# Nanobody replacements against a PH domain-containing protein

The target was a PH domain-containing protein from Gammaproteobacteria.

Target sequence: MKLRWSDRSTDDLAEIYWYIARNNPQNAKQWVDKLRKRARDAAHSALIGRIVPELGQADIREVFVEHYRIVYRVEDDGISVLTVFEGHRVLKL

Starting nanobody, numbered sequentially along the chain: EVQLLESGGGLVQPGGSLRLSCAASGFTSNGYLWSWVRQAPGKGPEWVSGITGFRGTTYYADSVKGRFTISRDNSKNTLYLQMNSLRAEDTAVYYCARLEGGPRSGPREYRGQGTLVTVSS

Backbone model:
């Protein structure tokens, strides 16, 4: 099982950290850790995530932590996280 | 041992400019997020600006947008904050903060000792 993070998804986590830390610094680390854990769980069972409805591609799936979407590509030996963002935003890959 | 050392603070008149620097040493990567945090007398910390480690995407608090510019020079391992059109409300100790760890190992924050900026007539 492998979990890979694209450069974009790594920067997305940094952005989430920054915006949460503005209001609640202790909470920012916990939220980023929660997103990381959810992605790790998806790597163990990659097809449990739903097909991203905007794309309709069987190998591009997503899981959620509350209103955050974790969008990933299914690979032979795990997943690659493509982006992480709040669900009210428009998906751009 | 890792260190962050801020410099460039001082006394400046309203409307003036300053450039802050933060020299990093002992880090083995470019960091996950590098940011400036300020603390005015009698107030809590305010995150002013940040720059991400991979694409260099920049973020600003609304209170400084259009006046402050964050940048970095990886060859010098140095973070900068260009502050223009300074106001009395910008008076604060400015701290450099660096987030290490990335998505694999979880975030860990380092912060320097700060540099004082005073905007006053």
């Amino acid at each position: 099982m492998k979990l890979r993070w694209s450069d974009r998804s790594t920067d997305d986590l940094a952005e989430i950290y920054w915006y949460i830390a503005r209001n609640n610094p202790q909470n920012a680390k916990q939220w980023v850790d929660k997103l990381r854990k959810r992605a790790r769980d998806a790597a163990h069972s990659a097809l449990i995530g739903r097909i991203v409805p905007e794309l309709g591609q069987a190998d591009i799936r997503e899981v959620f932590v509350e209103h955050y979407r974790i969008v990933y590509r299914v690979e032979d030996d795990g997943i690659s996280v493509l982006t992480v963002f709040e669900g009210h935003r428009v998906l751009k890959l | 041992e890792v260190q962050l050392l801020e410099s460039g603070g001082g006394l400046v008149q309203p409307g003036g400019s300053l450039r802050l620097s933060c020299a990093a040493s002992g880090f083995t990567s470019n960091g996950y997020l590098w940011s400036w945090v300020r603390q005015a007398p009698g107030k809590g910390p305010e995150w002013v600006s940040g720059i991400t480690g991979f694409r260099g995407t920049t973020y600003y608090a609304d209170s400084v947008k259009g006046r402050f510019t964050i940048s970095r020079d990886n060859s010098k391992n140095t973070l900068y904050l260009q502050m223009n059109s300074l106001r009395a409300e910008d008076t604060a100790v400015y701290y450099c903060a660096r987030l290490e760890g990335g998505p694999r190992s979880g975030p860990r924050e380092y912060r320097g000792q700060g540099t004082l900026v005073t905007v006053s007539s």

Nothing here was measured; every structure and outcome is a computed prediction.

## Ser35 to Trp

Binder Ser35, in CDR1, only grazed target Trp18. With tryptophan in its place, predicted binding was about the same, and the starting design remained the parent. The new ring found no lasting contact, while binder Glu109 gained a hydrogen bond to target Tyr17 and binder Trp47 left target Ala21.

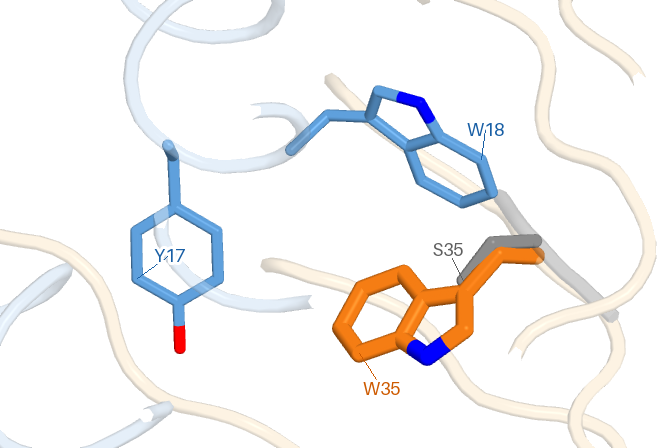
Ser35 to Trp, with the old side chain gray, the new one orange, and target Tyr17 and Trp18 blue. Dashes in these pictures mark polar contacts in a single prediction; the text counts only contacts that most of the models share.

## Tyr32 to Asn, Gly50 to Lys and Gly102 to Asp

Binder Tyr32 (CDR1) lay against target Thr10, Leu13 and Ala14. Binder Gly50 (CDR2) and Gly102 (CDR3) brushed target Trp18 and Arg36, respectively. With these replacements, the modelled complex seemed far more loosely bound, and the parent was kept. No reliable pose emerged, and no single replacement could be blamed.

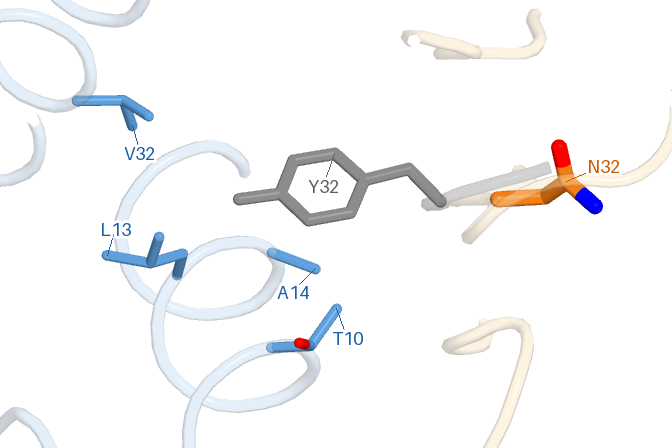
Tyr32 to Asn, laid onto the parent's pose, with target Thr10, Leu13, Ala14 and Val32.

## Phe54 to His

Binder Phe54, in CDR2, rested on target Asp7 and Thr10 and shared a backbone hydrogen bond with target Asp11. Histidine was predicted to hurt binding and was dropped. It kept those contacts and also leaned on target Asp11, so the contacts did not explain the loss.

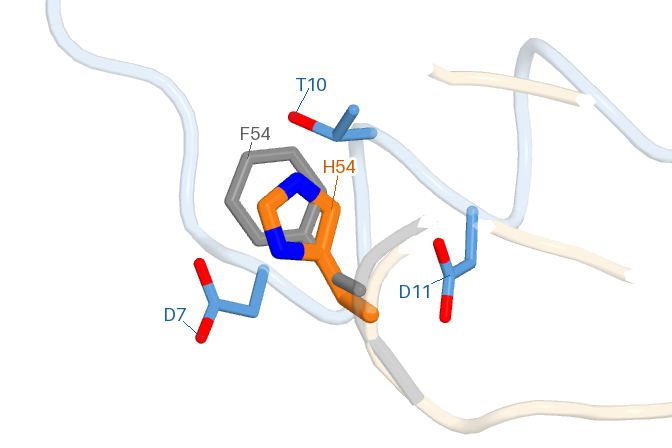
Phe54 to His, with target Asp7, Thr10 and Asp11.

## Phe54 to Thr

The same binder phenylalanine, beside target Asp7, Thr10 and Asp11, became a smaller threonine. This candidate roughly kept its predicted affinity, and the parent stayed. Threonine touched only target Asp7, but binder Tyr32 gained hydrogen bonds to the target backbone at Thr10 and Ala14, perhaps compensating.

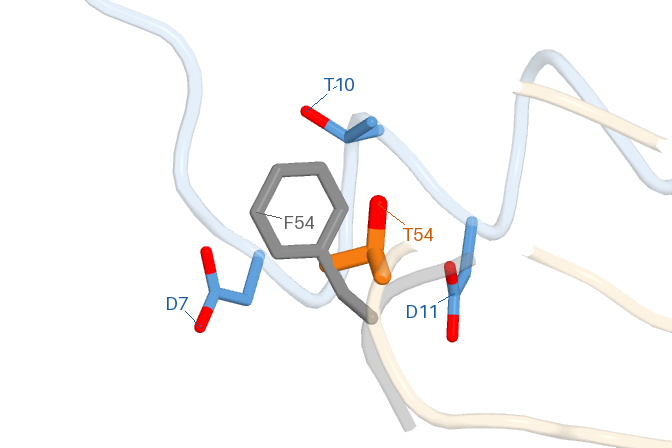
Phe54 to Thr, with target Asp7, Thr10 and Asp11.

## Leu33 to Ile, Gly50 to Trp and Pro103 to Lys

Binder Leu33 (CDR1) pressed against target Trp18, which binder Gly50 skimmed. Binder Pro103 (CDR3) met target Trp5, Thr10 and Leu13, with a backbone hydrogen bond to target Arg36. With all three replaced, the binder was expected to bind far worse, and the candidate was discarded. Its pose was too uncertain to interpret.

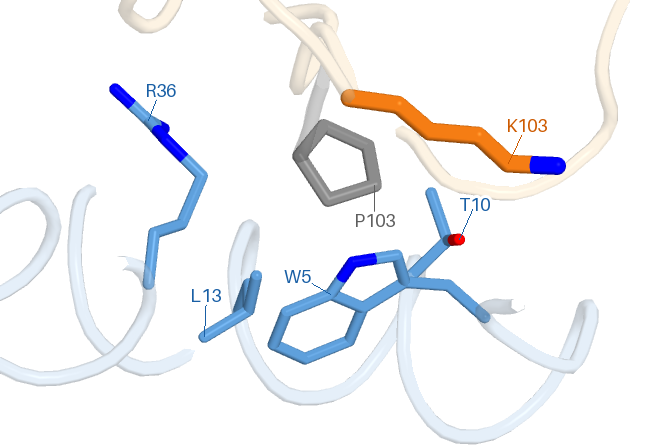
Pro103 to Lys, with target Trp5, Thr10, Leu13 and Arg36.

## Gly50 to Tyr

Binder Gly50, lacking a side chain, scarcely reached target Trp18. With tyrosine there, the modelled complex seemed more tightly bound, and this candidate became the parent. The ring lay against target Glu15 and Trp18, and its hydrogen bond to Glu15 added a polar link. These gains probably outweighed binder Tyr59 losing contact with both residues.

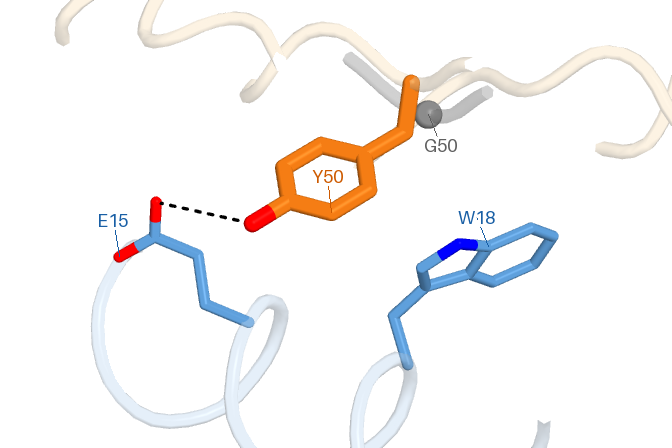
Gly50 to Tyr, with target Glu15 and Trp18.

## Phe54 to Tyr, Arg55 to Gln and Arg104 to Leu

Binder Phe54 touched target Asp7, Thr10 and Asp11, and its neighbour Arg55 formed salt bridges with target Asp11 and Asp12. Binder Arg104 (CDR3) shared a backbone hydrogen bond with target Arg36. Together the replacements greatly hurt predicted binding and were dropped. The binder adopted a different pose, and neutral Gln55 could not form the salt bridges, a plausible cost that this combination did not isolate.

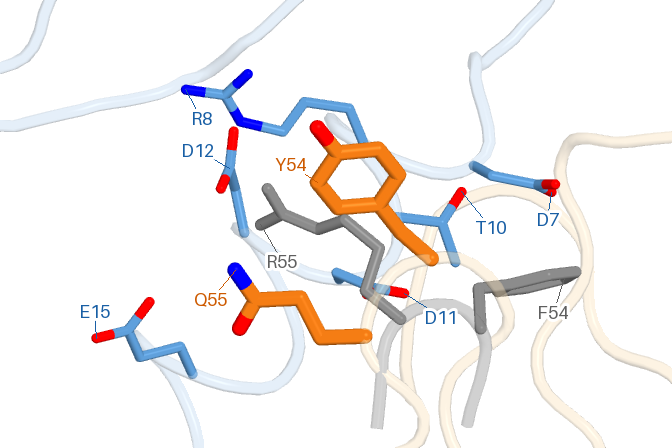
Phe54 to Tyr and Arg55 to Gln, with target Asp7, Arg8, Thr10, Asp11, Asp12 and Glu15.

## Arg104 to Gly

Binder Arg104 engaged the target through its backbone hydrogen bond to Arg36. The glycine candidate lost predicted affinity and was not kept. That bond survived, but binder Pro107 left target Lys29. Glycine's flexibility may have loosened CDR3.

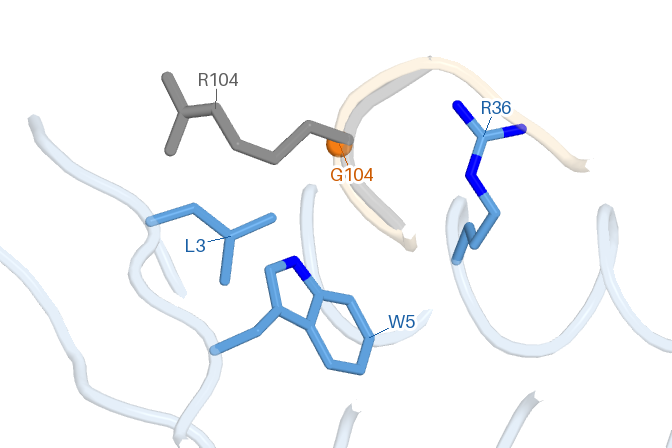
Arg104 to Gly, with target Leu3, Trp5 and Arg36.

## Gly106 to Ser

Binder Gly106, in CDR3, made only glancing contact with target Asp33 and Arg36. With serine in place, predicted binding was worse, and the parent stayed. Serine found no stable partner, the pose shifted, and binder Leu33 and Ser35 came away from target Trp18, which may explain the cost.

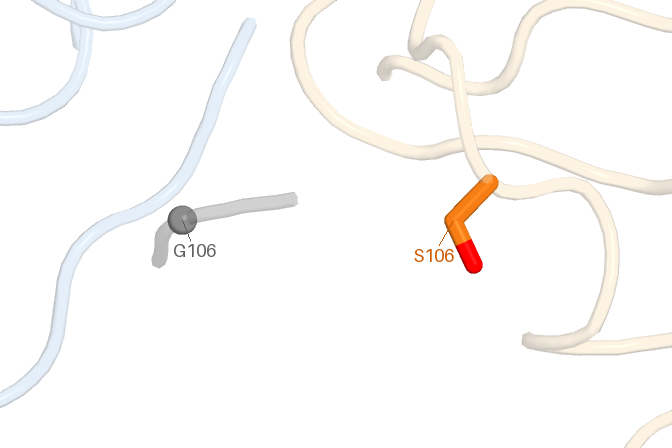
Gly106 to Ser, with the parent laid onto the new pose.

## Gly106 to Gln

The same binder glycine, at the fringe of target Asp33 and Arg36, became glutamine. The computed complex seemed more loosely bound, so the parent was retained. Glutamine made no persistent contact, and binder Tyr50 lost its hydrogen bond to target Glu15. As with serine, an unpartnered side chain apparently disturbed contacts elsewhere.

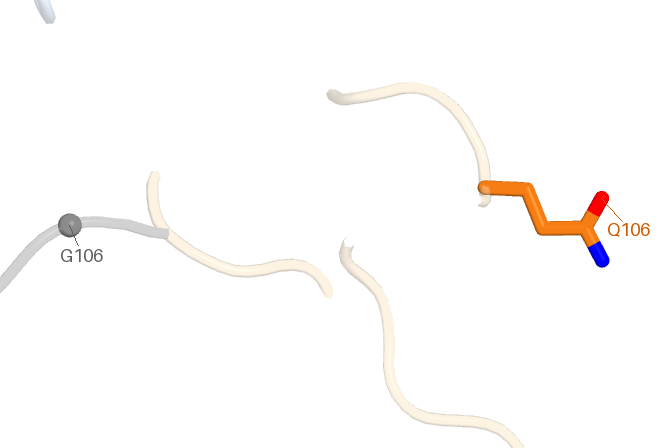
Gly106 to Gln, with the parent laid onto the new pose.

## Leu99 to Asp

Binder Leu99, in CDR3, sat against target Ala14 and Tyr17. Aspartate hurt predicted binding and was rejected. It only brushed target Thr10, and the pose shifted. A charged group was probably a poor match for the largely nonpolar patch that leucine had covered.

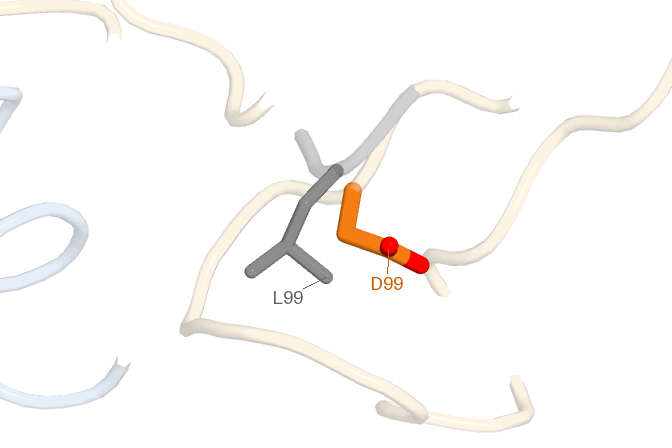
Leu99 to Asp, with the parent laid onto the new pose.

## Ser35 to Leu

In this parent, binder Ser35 rested against target Trp18. The leucine candidate lost a great deal of predicted affinity and was dropped. Leucine still touched Trp18, but binder Tyr50 and Glu109 lost their hydrogen bonds to target Glu15 and Tyr17, respectively. Size alone was an unlikely cause, since tryptophan had been tolerated here; crowding may have arisen once Tyr50 was present.

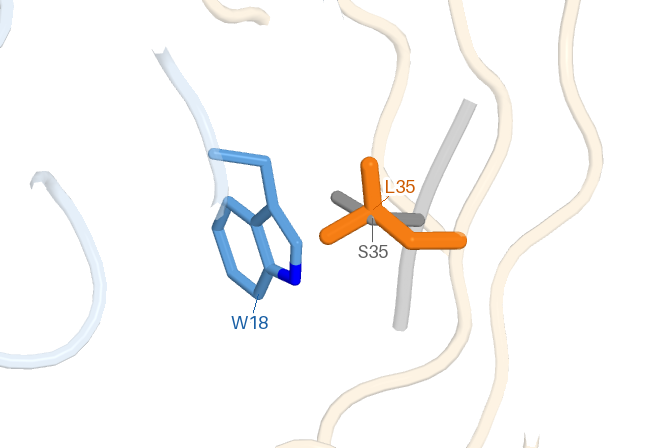
Ser35 to Leu, with target Trp18.

## Leu33 to Ala

Binder Leu33 spanned target Ala14 and Trp18. With alanine in place, the binder was expected to bind worse, and the parent stayed. Alanine held no lasting contact, and binder Pro103 also left target Trp5 and Thr10. A methyl group was probably too short to reach the helix.

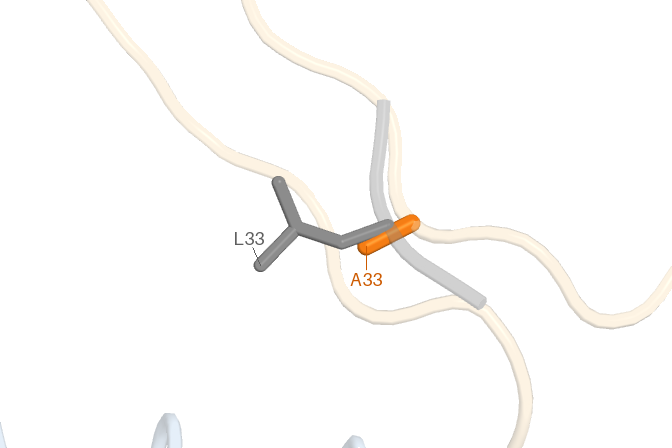
Leu33 to Ala, with the parent laid onto the new pose.

## Gly53 to Ala, Gly101 to Ile and Gly106 to Ser

Binder Gly53 (CDR2) grazed target Asp11, binder Gly101 (CDR3) had no stable contact, and binder Gly106 skimmed target Asp33 and Arg36. With all three replaced, the modelled complex seemed far more tightly bound, and this candidate became the parent.

Ala53 made a backbone hydrogen bond with target Asp11, Ile101 met target Ala14, and Ser106 hydrogen-bonded to target Lys29 and Asp33. Binder Gly102 and Ser105 gained backbone hydrogen bonds with target Arg36. Removing glycines may have steadied the loops while adding contacts. No single replacement could be credited, and Ser106 alone had been unfavorable.

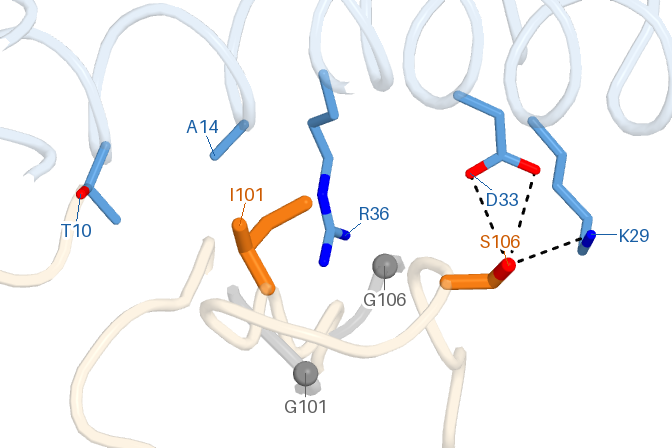
Gly106 to Ser and Gly101 to Ile, with target Thr10, Ala14, Lys29, Asp33 and Arg36.

## Tyr50 to Gly

Binder Tyr50 lay against target Glu15 and Trp18 and hydrogen-bonded to Glu15. Returning it to glycine helped predicted binding, giving a new parent. Glycine hardly reached Trp18, but binder Leu33 gained contact with target Tyr17, and binder framework residue Trp47 with target Ala21 and Pro25. The ring that had helped earlier may have hindered seating once the loops changed.

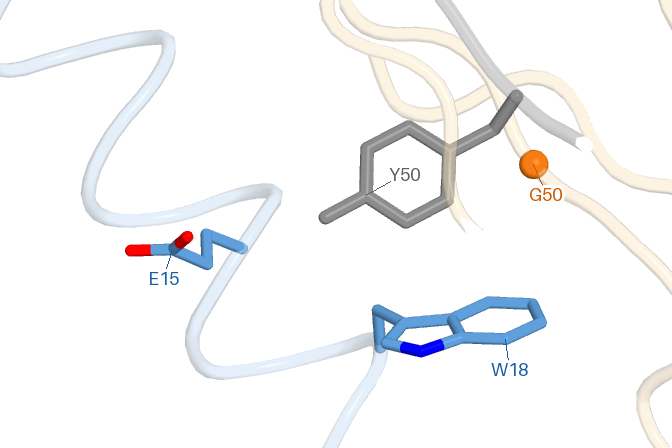
Tyr50 to Gly, with target Glu15 and Trp18.

## Arg55 to Glu

Binder Arg55 formed salt bridges with target Asp11 and Asp12 but sat near the like charge of target Arg8. The glutamate candidate lost predicted affinity and was not kept. Only its backbone hydrogen bond with Asp11 remained. Pairing with the acids probably mattered more than relieving repulsion from Arg8.

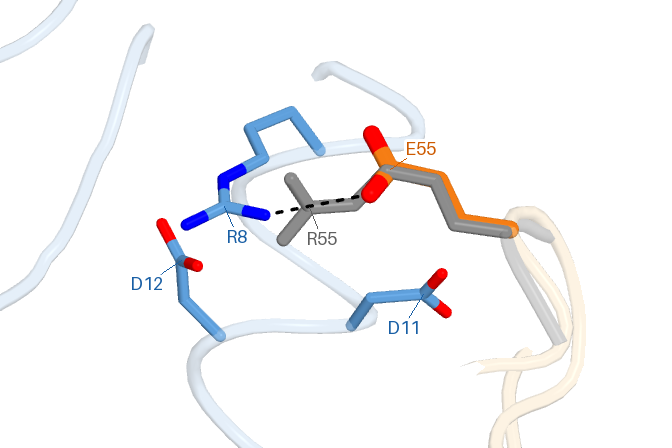
Arg55 to Glu, with target Arg8, Asp11 and Asp12.

## The design carrying Gly53 to Ala, Gly101 to Ile and Gly106 to Ser

The best design differed from the start by these three replacements alone. It was predicted to bind far better, with a confidently modelled interface.

Final sequence: EVQLLESGGGLVQPGGSLRLSCAASGFTSNGYLWSWVRQAPGKGPEWVSGITAFRGTTYYADSVKGRFTISRDNSKNTLYLQMNSLRAEDTAVYYCARLEIGPRSSPREYRGQGTLVTVSS

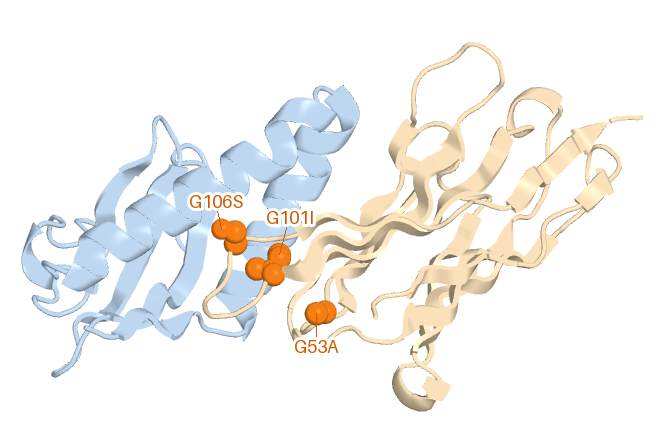
The whole final complex, with the target pale blue, the binder pale orange, and binder Ala53, Ile101 and Ser106 as orange spheres.

The predictions favored nonpolar cover for target Ala14, Tyr17 and Trp18, supplied by binder Leu33, Trp47, Leu99 and Ile101. Around that patch, they favored a positive side chain at binder position 55, facing target Asp11 and Asp12. Binder Thr52, Tyr59 and Glu109 added hydrogen bonds to target Asp11, Glu15 and Tyr17, respectively, and CDR3 held target Arg36 through backbone hydrogen bonds. Binder Ala53, Ile101 and Ser106 were favored as a set, and position 54 accepted phenylalanine or threonine.

In the binder, the predictions disfavored shortening Leu33 to alanine, acids at 55 or 99, histidine at 54, glycine at 104, leucine at 35 alongside Tyr50, and serine or glutamine introduced alone at 106. Position 50 depended on context: tyrosine was favored with the original loops, and glycine once the three other glycines had been replaced.